# Fitting a minibinder to a bacterial short chain dehydrogenase

The surface covered on this bacterial short chain dehydrogenase is made up of a helix, the neighbouring strands and their loops. The binder, 84 residues long, lays its first helix against this patch and pairs its first strand with an exposed strand of the target. All structures and effects described here come from computation, not from experiment.

Target sequence: MGKVWLITGASSGFGRSIAEAALAAGDHVVASARRLEALADLVSAHPDRVLPLELDVTDSARIPTAVAEAAGWRGGIDVLVNNAGYALVGAVEENTDAELRGMLEVMFFGAAAMTRAVLPHMRGQGSGAIVQISSLGGHCRSRATPPTRRRSSRSKACPRRWPTR

Starting binder: MSKELKEFLELIAALVLLVSNGKFSEEEIEKLWKEIKKAYEKLRKKYPGFYIEVEVYAFFNGKKRKLRIPLGGDGESIFYKDDS

Modelled complex:
Amino acid sequence: MGKVWLITGASSGFGRSIAEAALAAGDHVVASARRLEALADLVSAHPDRVLPLELDVTDSARIPTAVAEAAGWRGGIDVLVNNAGYALVGAVEENTDAELRGMLEVMFFGAAAMTRAVLPHMRGQGSGAIVQISSLGGHCRSRATPPTRRRSSRSKACPRRWPTR
Amino acid sequence: MSKELKEFLELIAALVLLVSNGKFSEEEIEKLWKEIKKAYEKLRKKYPGFYIEVEVYAFFNGKKRKLRIPLGGDGESIFYKDDS
Repeated sequence: MGKVWLITGASSGFGRSIAEAALAAGDHVVASARRLEALADLVSAHPDRVLPLELDVTDSARIPTAVAEAAGWRGGIDVLVNNAGYALVGAVEENTDAELRGMLEVMFFGAAAMTRAVLPHMRGQGSGAIVQISSLGGHCRSRATPPTRRRSSRSKACPRRWPTR
Repeated sequence: MSKELKEFLELIAALVLLVSNGKFSEEEIEKLWKEIKKAYEKLRKKYPGFYIEVEVYAFFNGKKRKLRIPLGGDGESIFYKDDS
């Protein structure tokens, strides 16, 4: 039968594109978002193959129960897509520092918690795939404060995260 | 979402789907990767600083596979196998 995908941040962007590809292939999607109404059009288009799941991946207490709900829907989780919290190109330039900080928390802590909750299911199944967005593109700094040339003096002065120009 | 970004993300999603199903040929991957590079070049003209990495970790039939899609980087291979 078709595979079951659990996709965080599934209402738009990359997560939505993956959800639509999986559905077009005849698979089932547990589509997660912070607000269920953001998933309404996806559910309406695929009422028997999409399970909407309200989930904030920073809510550590909710994650195990949400994952159990996802695994129970069609008898497992074949693919986890950790996509929540990533900004699309262009949107990074429009975000405040507080919004960017919130996105980073989702990207690191939420993805780890989701993976930890899903792995036992995949190990019990003997198979699974985890899709991880591992970095975010687009420069979000408002000014040219990127590291200039890499030099010892800059690294000694606690250089910017970036070792290059 | 811009047209270029939508097209690019759809192609990446197709590659992710192919690898995550555990059945793929190098020919299918190579063909899709060529399309992805074309879409990426168009996207970079509109968004010169665009950068994304996607990693897929797959386990099936006792074998582990990893795919890394490093766009905006140094142009290395999109596929990495760890069979040991």

At the outset, the binder's helix rests on the target's Trp5, Phe14, Ile18 and Val131, while its strand forms backbone hydrogen bonds along the target's Gly128 to Ser134. Every mutation is on the binder, and each mutant is made from and compared with the parent, the best design so far.

## Arginine in place of Tyr47, phenylalanine in place of Val56

This mutant has lower predicted affinity than the starting design, which stays the parent. Tyr47 packs on the target's Val89 and Val56 on its Val131, but the mutant gives no reliable pose in which to follow the new side chains. A phenyl ring may be too bulky at 56, or arginine a poor substitute for an aromatic contact; the two cannot be separated.

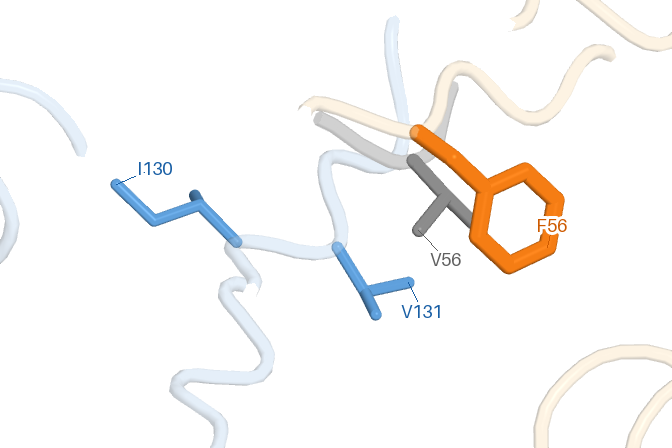
Phenylalanine in place of Val56 near the target's Ile130 and Val131, with the mutant laid onto the parent's pose, the old side chain gray, the new one orange and target residues blue. These views use one predicted model apiece and draw its polar contacts as dashes; the description keeps to bonds found in a majority of the models.

## Tyrosine in place of Leu9

With this mutation, the modelled complex seems more tightly bound. Leu9, on the binder's helix, packs on the target's Phe14. Tyrosine keeps that contact and reaches the target's Gly13 and Tyr86 as the pose shifts. A flat ring plausibly suits a surface where glycine leaves backbone exposed beside aromatic residues. Tyr9 is carried forward.

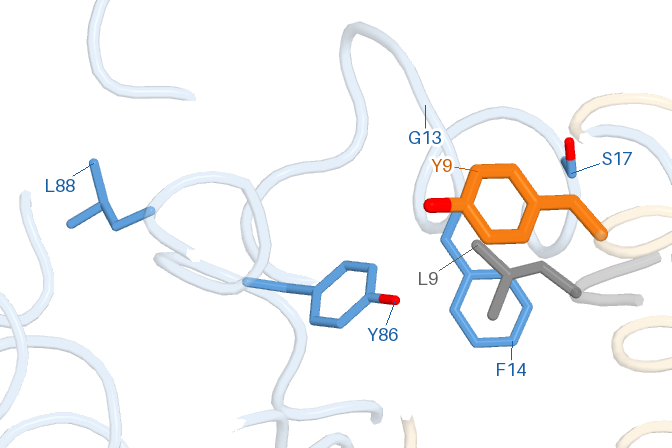
Tyrosine in place of Leu9, with the target's Gly13, Phe14, Ser17, Tyr86 and Leu88.

## Tryptophan in place of Tyr57, alanine in place of Gly72

The predicted effect is unfavorable for binding. Strand position 57 keeps its backbone hydrogen bond to the target's Ile130, and Ala72, in a loop, only grazes the target's Arg160. The pose moves: Tyr9 trades the target's Tyr86 for Ser17, Ser20 leaves the target's Val79, and Val54 leaves its Phe14. This lost packing may explain the result, though either mutation could be the cause. Neither is kept.

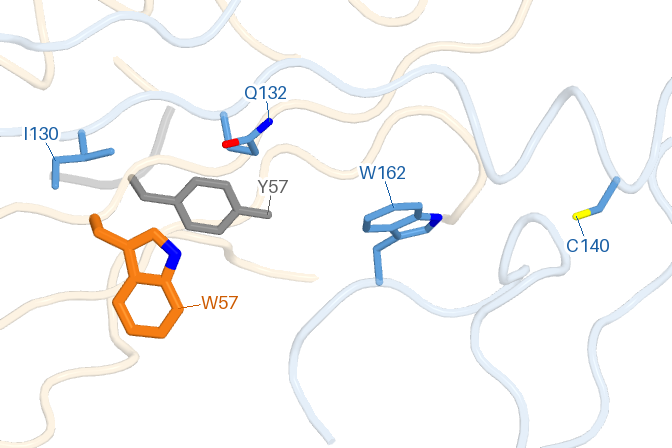
Tryptophan in place of Tyr57, with the target's Ile130, Gln132, Cys140 and Trp162.

## Histidine in place of Tyr9, isoleucine in place of Val56

Together these mutations are predicted to stabilize the complex. His9 keeps the target's Gly13 and Phe14 but gives up Tyr86, and Ile56 packs on the target's Val131 as valine does. The helix settles differently, with Phe8, Ala13 and Val16 gaining the target's Phe14, Ser17 and Ile18, respectively. Meanwhile Tyr51, Ile52 and Val54 lose the target's Ser135, Tyr86 and Phe14, respectively.

The smaller ring may let the helix seat better, and isoleucine adds nonpolar bulk while keeping the branched shape that strands favor. Both are carried forward, their shares unresolved by this mutant.

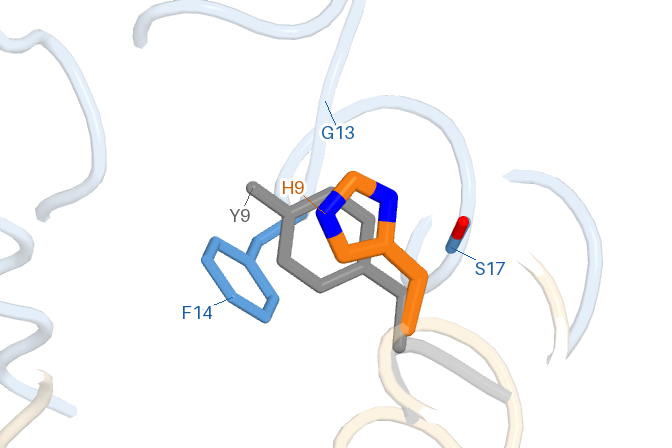
Histidine in place of Tyr9 near the target's Gly13, Phe14 and Ser17, with the old binder laid onto the new pose.

## Serine in place of Asn21, methionine in place of Glu53

With these mutations, predicted affinity stays about where it is. Helix position 21 only brushes the target's Lys3 with either side chain. Strand position 53 keeps its hydrogen bond to the target's Ser134, which runs through the backbone and needs no glutamate. The pose shifts, but the parent stands.

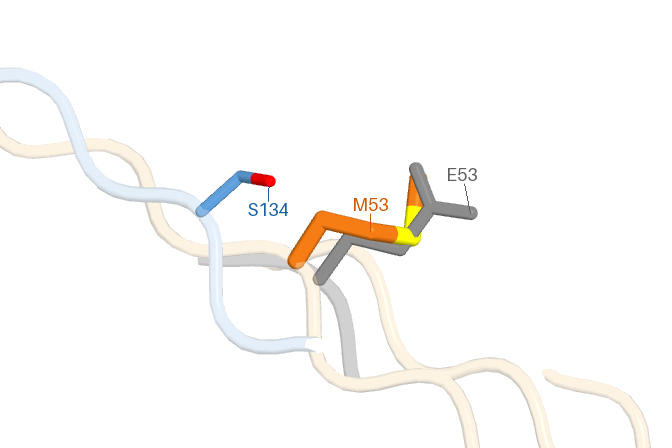
Methionine in place of Glu53, with the target's Ser134.

## Leucine in place of Glu53, aspartate in place of Phe60

The modelled interface is plausibly more stable after this pair. Leu53 holds the same backbone bond to the target's Ser134, and Asp60, further along the strand, packs on the target's Ser127 as phenylalanine does. The pose shifts, but the contacts do not explain the gain. Aspartate may suit a small polar neighbour better than a large hydrophobic ring does, though neither mutation is tested alone. Both enter the parent.

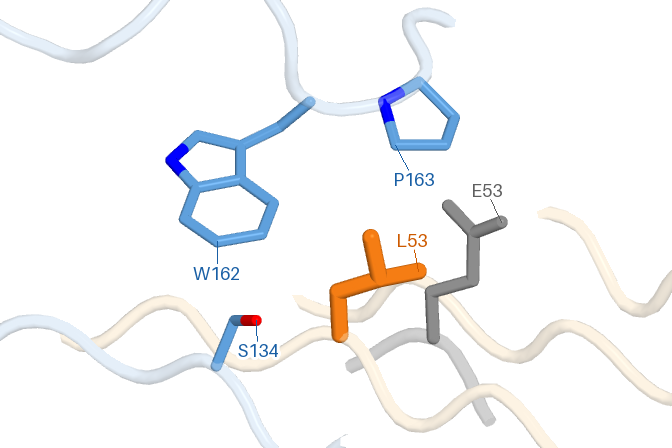
Leucine in place of Glu53, with the target's Ser134, Trp162 and Pro163.

## Glutamine in place of Tyr51, tyrosine in place of Arg68

This mutant roughly matches the parent in predicted affinity. Loop position 51 bonds to the target's Leu136 backbone to backbone, which glutamine does as readily as tyrosine. Position 68, on the second strand, makes no lasting target contact in either form. The pose shifts, and neither mutation is kept.

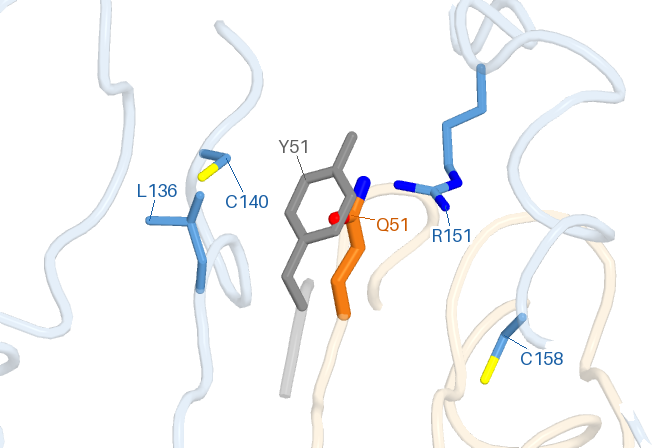
Glutamine in place of Tyr51, with the target's Leu136, Cys140, Arg151 and Cys158.

## Methionine in place of Leu17, serine in place of Gly73

The modelled complex seems about as tightly bound as before. On the binder's helix, Met17 covers the same nonpolar patch as leucine, the target's Trp5, Ala21 and Ala22. Loop position 73 stays clear of the target. The shifted pose lets Tyr51 pack on the target's Leu136, with no evident benefit, and the parent is retained.

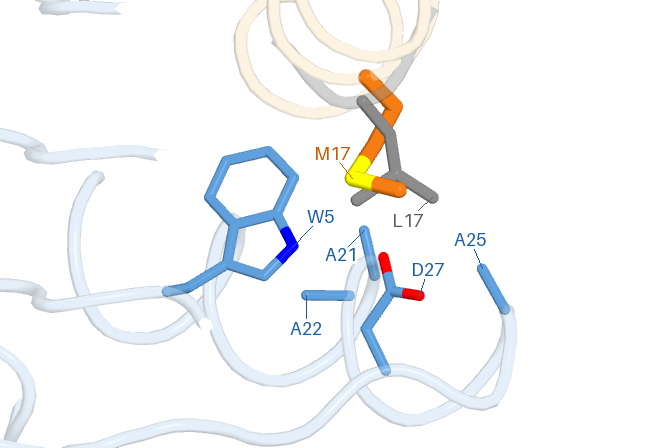
Methionine in place of Leu17, with the target's Trp5, Ala21, Ala22, Ala25 and Asp27.

## Glutamate in place of Asp74, valine in place of Glu76

The computed effect on binding is neutral. Neither loop position holds on to the target before or after, which probably explains why removing a charge matters so little. Phe50 picks up the target's Gly138 as the pose moves, but the parent stays.

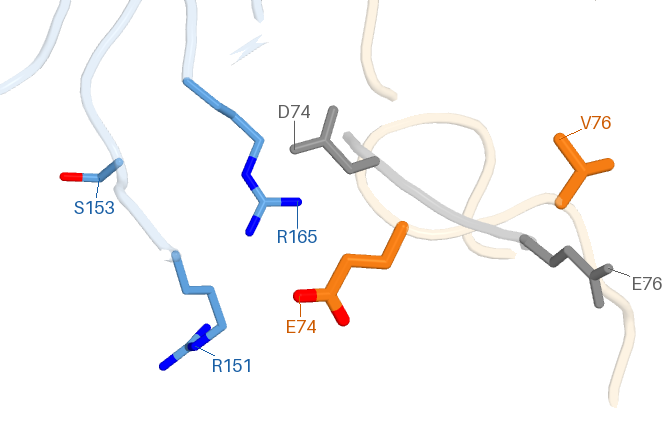
Glutamate in place of Asp74 and valine in place of Glu76, with the target's Arg151, Ser153 and Arg165.

## Threonine in place of Ser20, glutamine in place of Tyr51

This pair is predicted to stabilize the complex with the target. Thr20, on the helix, packs on the target's Trp5 and Val79 as serine does, and Gln51 keeps the backbone bond to the target's Leu136, in a shifted pose. Threonine's extra methyl group could fit these hydrophobic partners more closely. Gln51 brought no gain alongside Tyr68, which points toward Thr20 without isolating it. Both are carried forward.

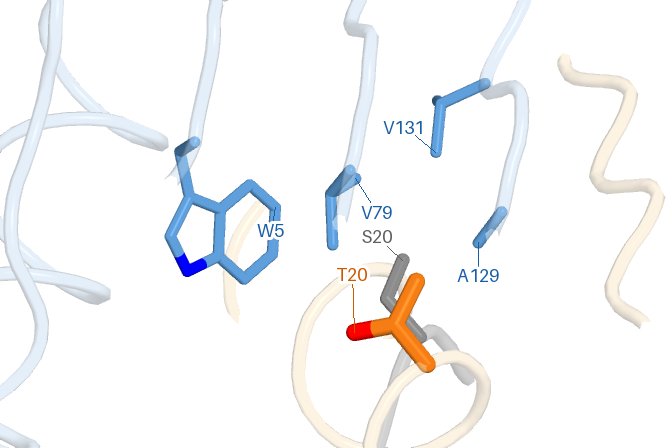
Threonine in place of Ser20, with the target's Trp5, Val79, Ala129 and Val131.

## Methionine in place of Leu17

With this mutation alone, predicted affinity stays put. Methionine again takes over leucine's contacts with the target's Trp5, Ala21 and Ala22, suggesting that either medium-sized nonpolar side chain serves. The parent keeps Leu17.

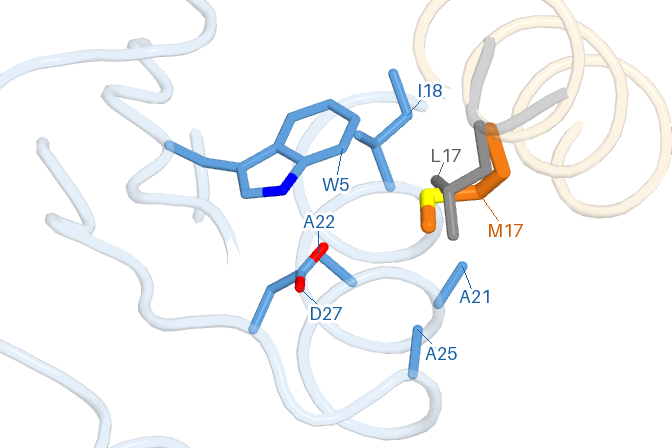
Methionine in place of Leu17, with the target's Trp5, Ile18, Ala21, Ala22, Ala25 and Asp27.

## Valine in place of Ile12, phenylalanine in place of Arg65

The modelled interface is plausibly less stable after these mutations. Val12, on the helix, still packs on the target's Phe14, and position 65, on the second strand, has no steady partner on the target either way. The pose shifts. Valine may cover the ring less fully, but the contacts do not settle the cause. Both mutations are dropped.

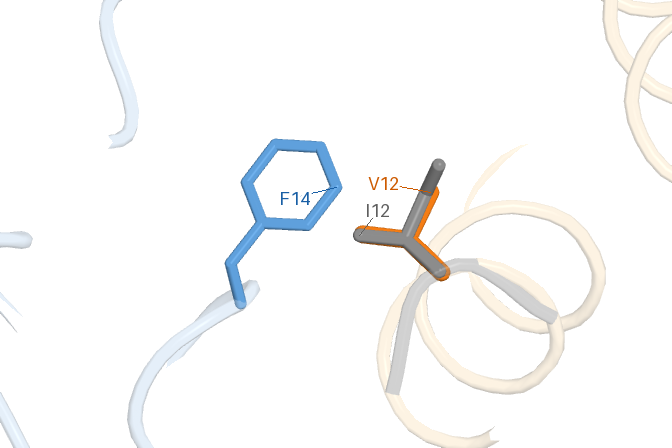
Valine in place of Ile12, with the target's Phe14.

## Methionine in place of Leu17, methionine in place of Tyr47

Predicted affinity is level with the parent's. Met17 packs on the target's Trp5, Ala21 and Ala22 as before, while Met47 loses tyrosine's contact with the target's Gly138. That loop contact therefore appears to contribute little. The parent is unchanged.

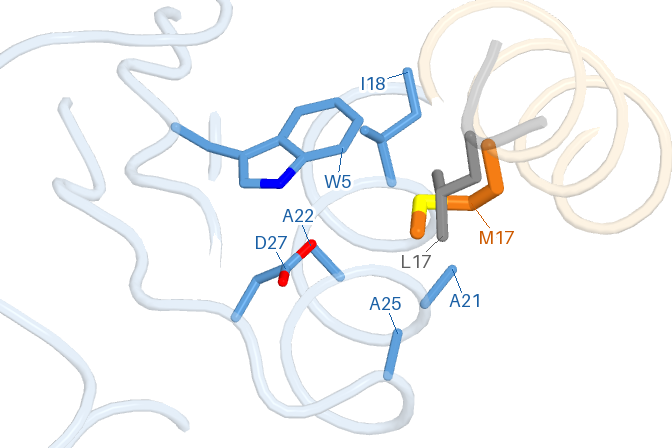
Methionine in place of Leu17, with the target's Trp5, Ile18, Ala21, Ala22, Ala25 and Asp27.

## Tyrosine in place of His9, threonine in place of Glu55

With these mutations, the modelled complex seems far more loosely bound. Tyr9 adds the target's Tyr86 to Gly13 and Phe14, and Thr55 keeps the strand's backbone bond to the target's Gln132. In the shifted pose, Met1, Thr20 and Val54 gain the target's Gly13, Ala129 and Ile133, respectively. However, Phe8, Ala13 and Val16 lose their hold on the target's Phe14, Ser17 and Ile18. The new contacts apparently cannot make up for those between the helices, and the parent stays.

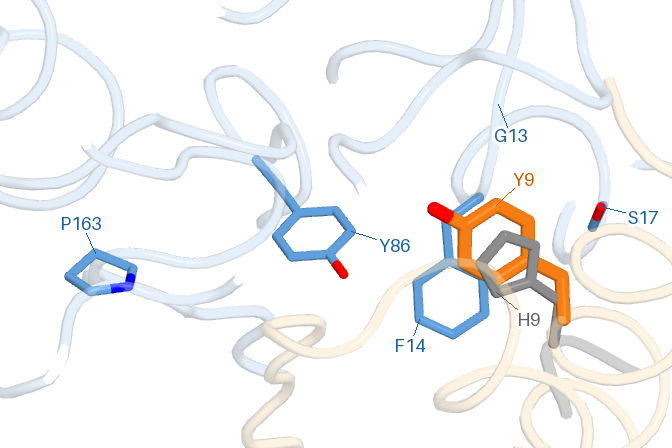
Tyrosine in place of His9, with the target's Gly13, Phe14, Ser17, Tyr86 and Pro163.

## Tyrosine in place of His9

Alone, this mutation is predicted to be unfavorable for binding. Tyrosine touches the target's Gly13 and Phe14 just as histidine does, yet the pose shifts and the same contacts of Phe8, Ala13 and Val16 disappear. Tyrosine improved on leucine earlier, so a ring seems useful here, with the smaller one letting the neighbouring residues pack. The drop is milder than with Thr55 present, suggesting that replacing Glu55 has its own cost. His9 stays.

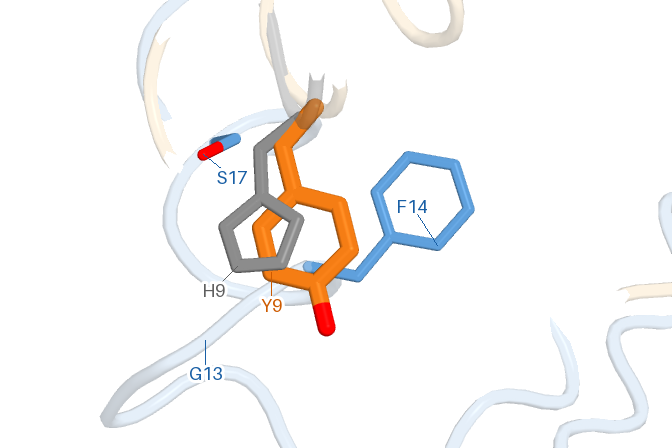
Tyrosine in place of His9 near the target's Gly13, Phe14 and Ser17, with the old binder laid onto the new pose.

## Isoleucine in place of Ala13, tyrosine in place of Gln51

This pair is predicted to destabilize the complex greatly. Ala13 sits against the target's Ser17 and Ile18, and isoleucine reaches its Phe14 as well. Tyr51 packs on the target's Leu136, with a backbone hydrogen bond now going to Ser135. His9 gains packing and a hydrogen bond with the target's Tyr86, and Tyr47 meets its Cys140, but Phe8, His9 and Val16 lose the target's Phe14, Gly13 and Ile18, respectively.

Earlier parents tolerated Tyr51, so the likelier cause is a bulky side chain wedged between the helices. Neither mutation is kept.

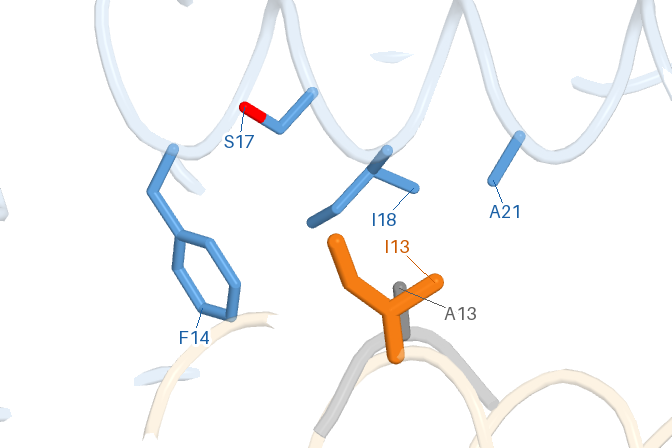
Isoleucine in place of Ala13, with the target's Phe14, Ser17, Ile18 and Ala21.

## Valine in place of Ala13, histidine in place of Phe59

With these mutations, predicted affinity falls steeply. Val13 also reaches the target's Phe14, and the pose shifts. Val54 gains the target's Ile133, but Phe8, His9 and Val16 lose the same contacts as with Ile13. On the strand, His59 keeps the backbone bond to the target's Gly128 but loses phenylalanine's packing on its Met122, Gly126, Ser127 and Gly128. Crowding at 13 and a smaller, more polar ring at 59 may both contribute. The parent stands.

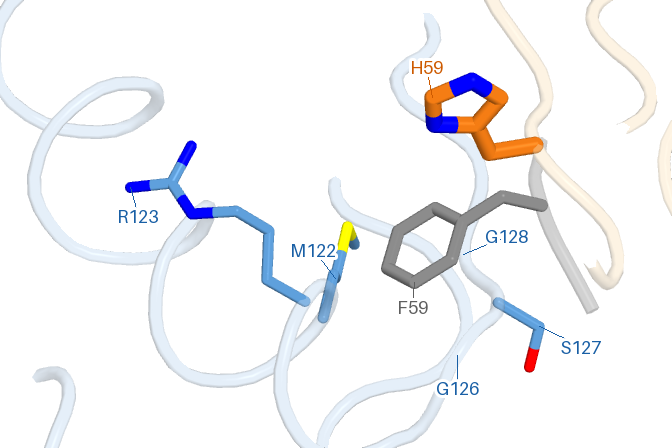
Histidine in place of Phe59, with the target's Met122, Arg123, Gly126, Ser127 and Gly128.

## What the target asks of a binder

The best design is the mutant that introduced Thr20 and Gln51, and it also carries His9, Leu53, Ile56 and Asp60. It is predicted to bind far better than the start, with a confidently modelled interface.

Its sequence: MSKELKEFHELIAALVLLVTNGKFSEEEIEKLWKEIKKAYEKLRKKYPGFQILVEIYAFDNGKKRKLRIPLGGDGESIFYKDDS

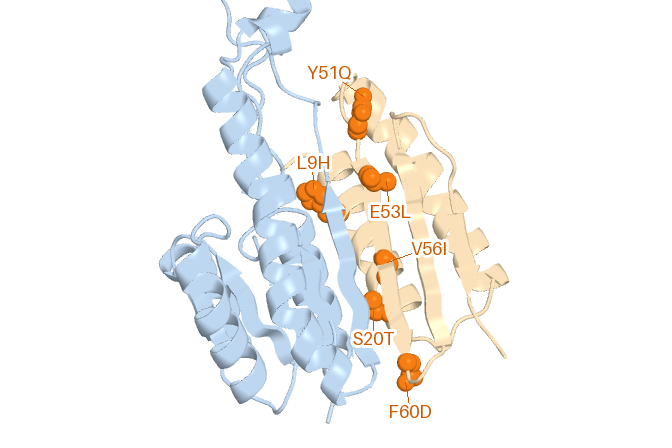
The whole final complex, with the target pale blue, the binder pale orange and the side chains that differ from the start as orange spheres.

The predictions favor a helix seated closely along the target's helix. The binder's Phe8, His9 and Ile12 gather around the target's Phe14, with histidine preferred to tyrosine at 9. Alanine at 13 appears to leave room for close approach, and Val16 lies on the target's Trp5, Ile18 and Val131. Leucine or methionine at 17, and probably threonine at 20, suit the nonpolar surface around the target's Trp5.

They also favor unbroken strand pairing, with binder positions 51, 53, 55, 57, 59 and 61 bonding through the backbone to the target's Leu136, Ser134, Gln132, Ile130, Gly128 and Gly126. The modelled side chain packing comes from hydrophobic residues such as Phe50 and Ile52 on the target's Phe14, Ile56 on its Val131 and Phe59 on its Met122. Leu53 and Asp60 are supported only as a pair.

The predictions argue against tyrosine at 9 once histidine is available and, less directly, against larger branched residues at 13 and threonine at 55. Valine at 12, phenylalanine at 56, tryptophan at 57 and histidine at 59 are suspect, though each was tried only with a second mutation. Changes at loop positions away from the target bring no predicted gain, and neither do new contacts made at the expense of the packing between the helices.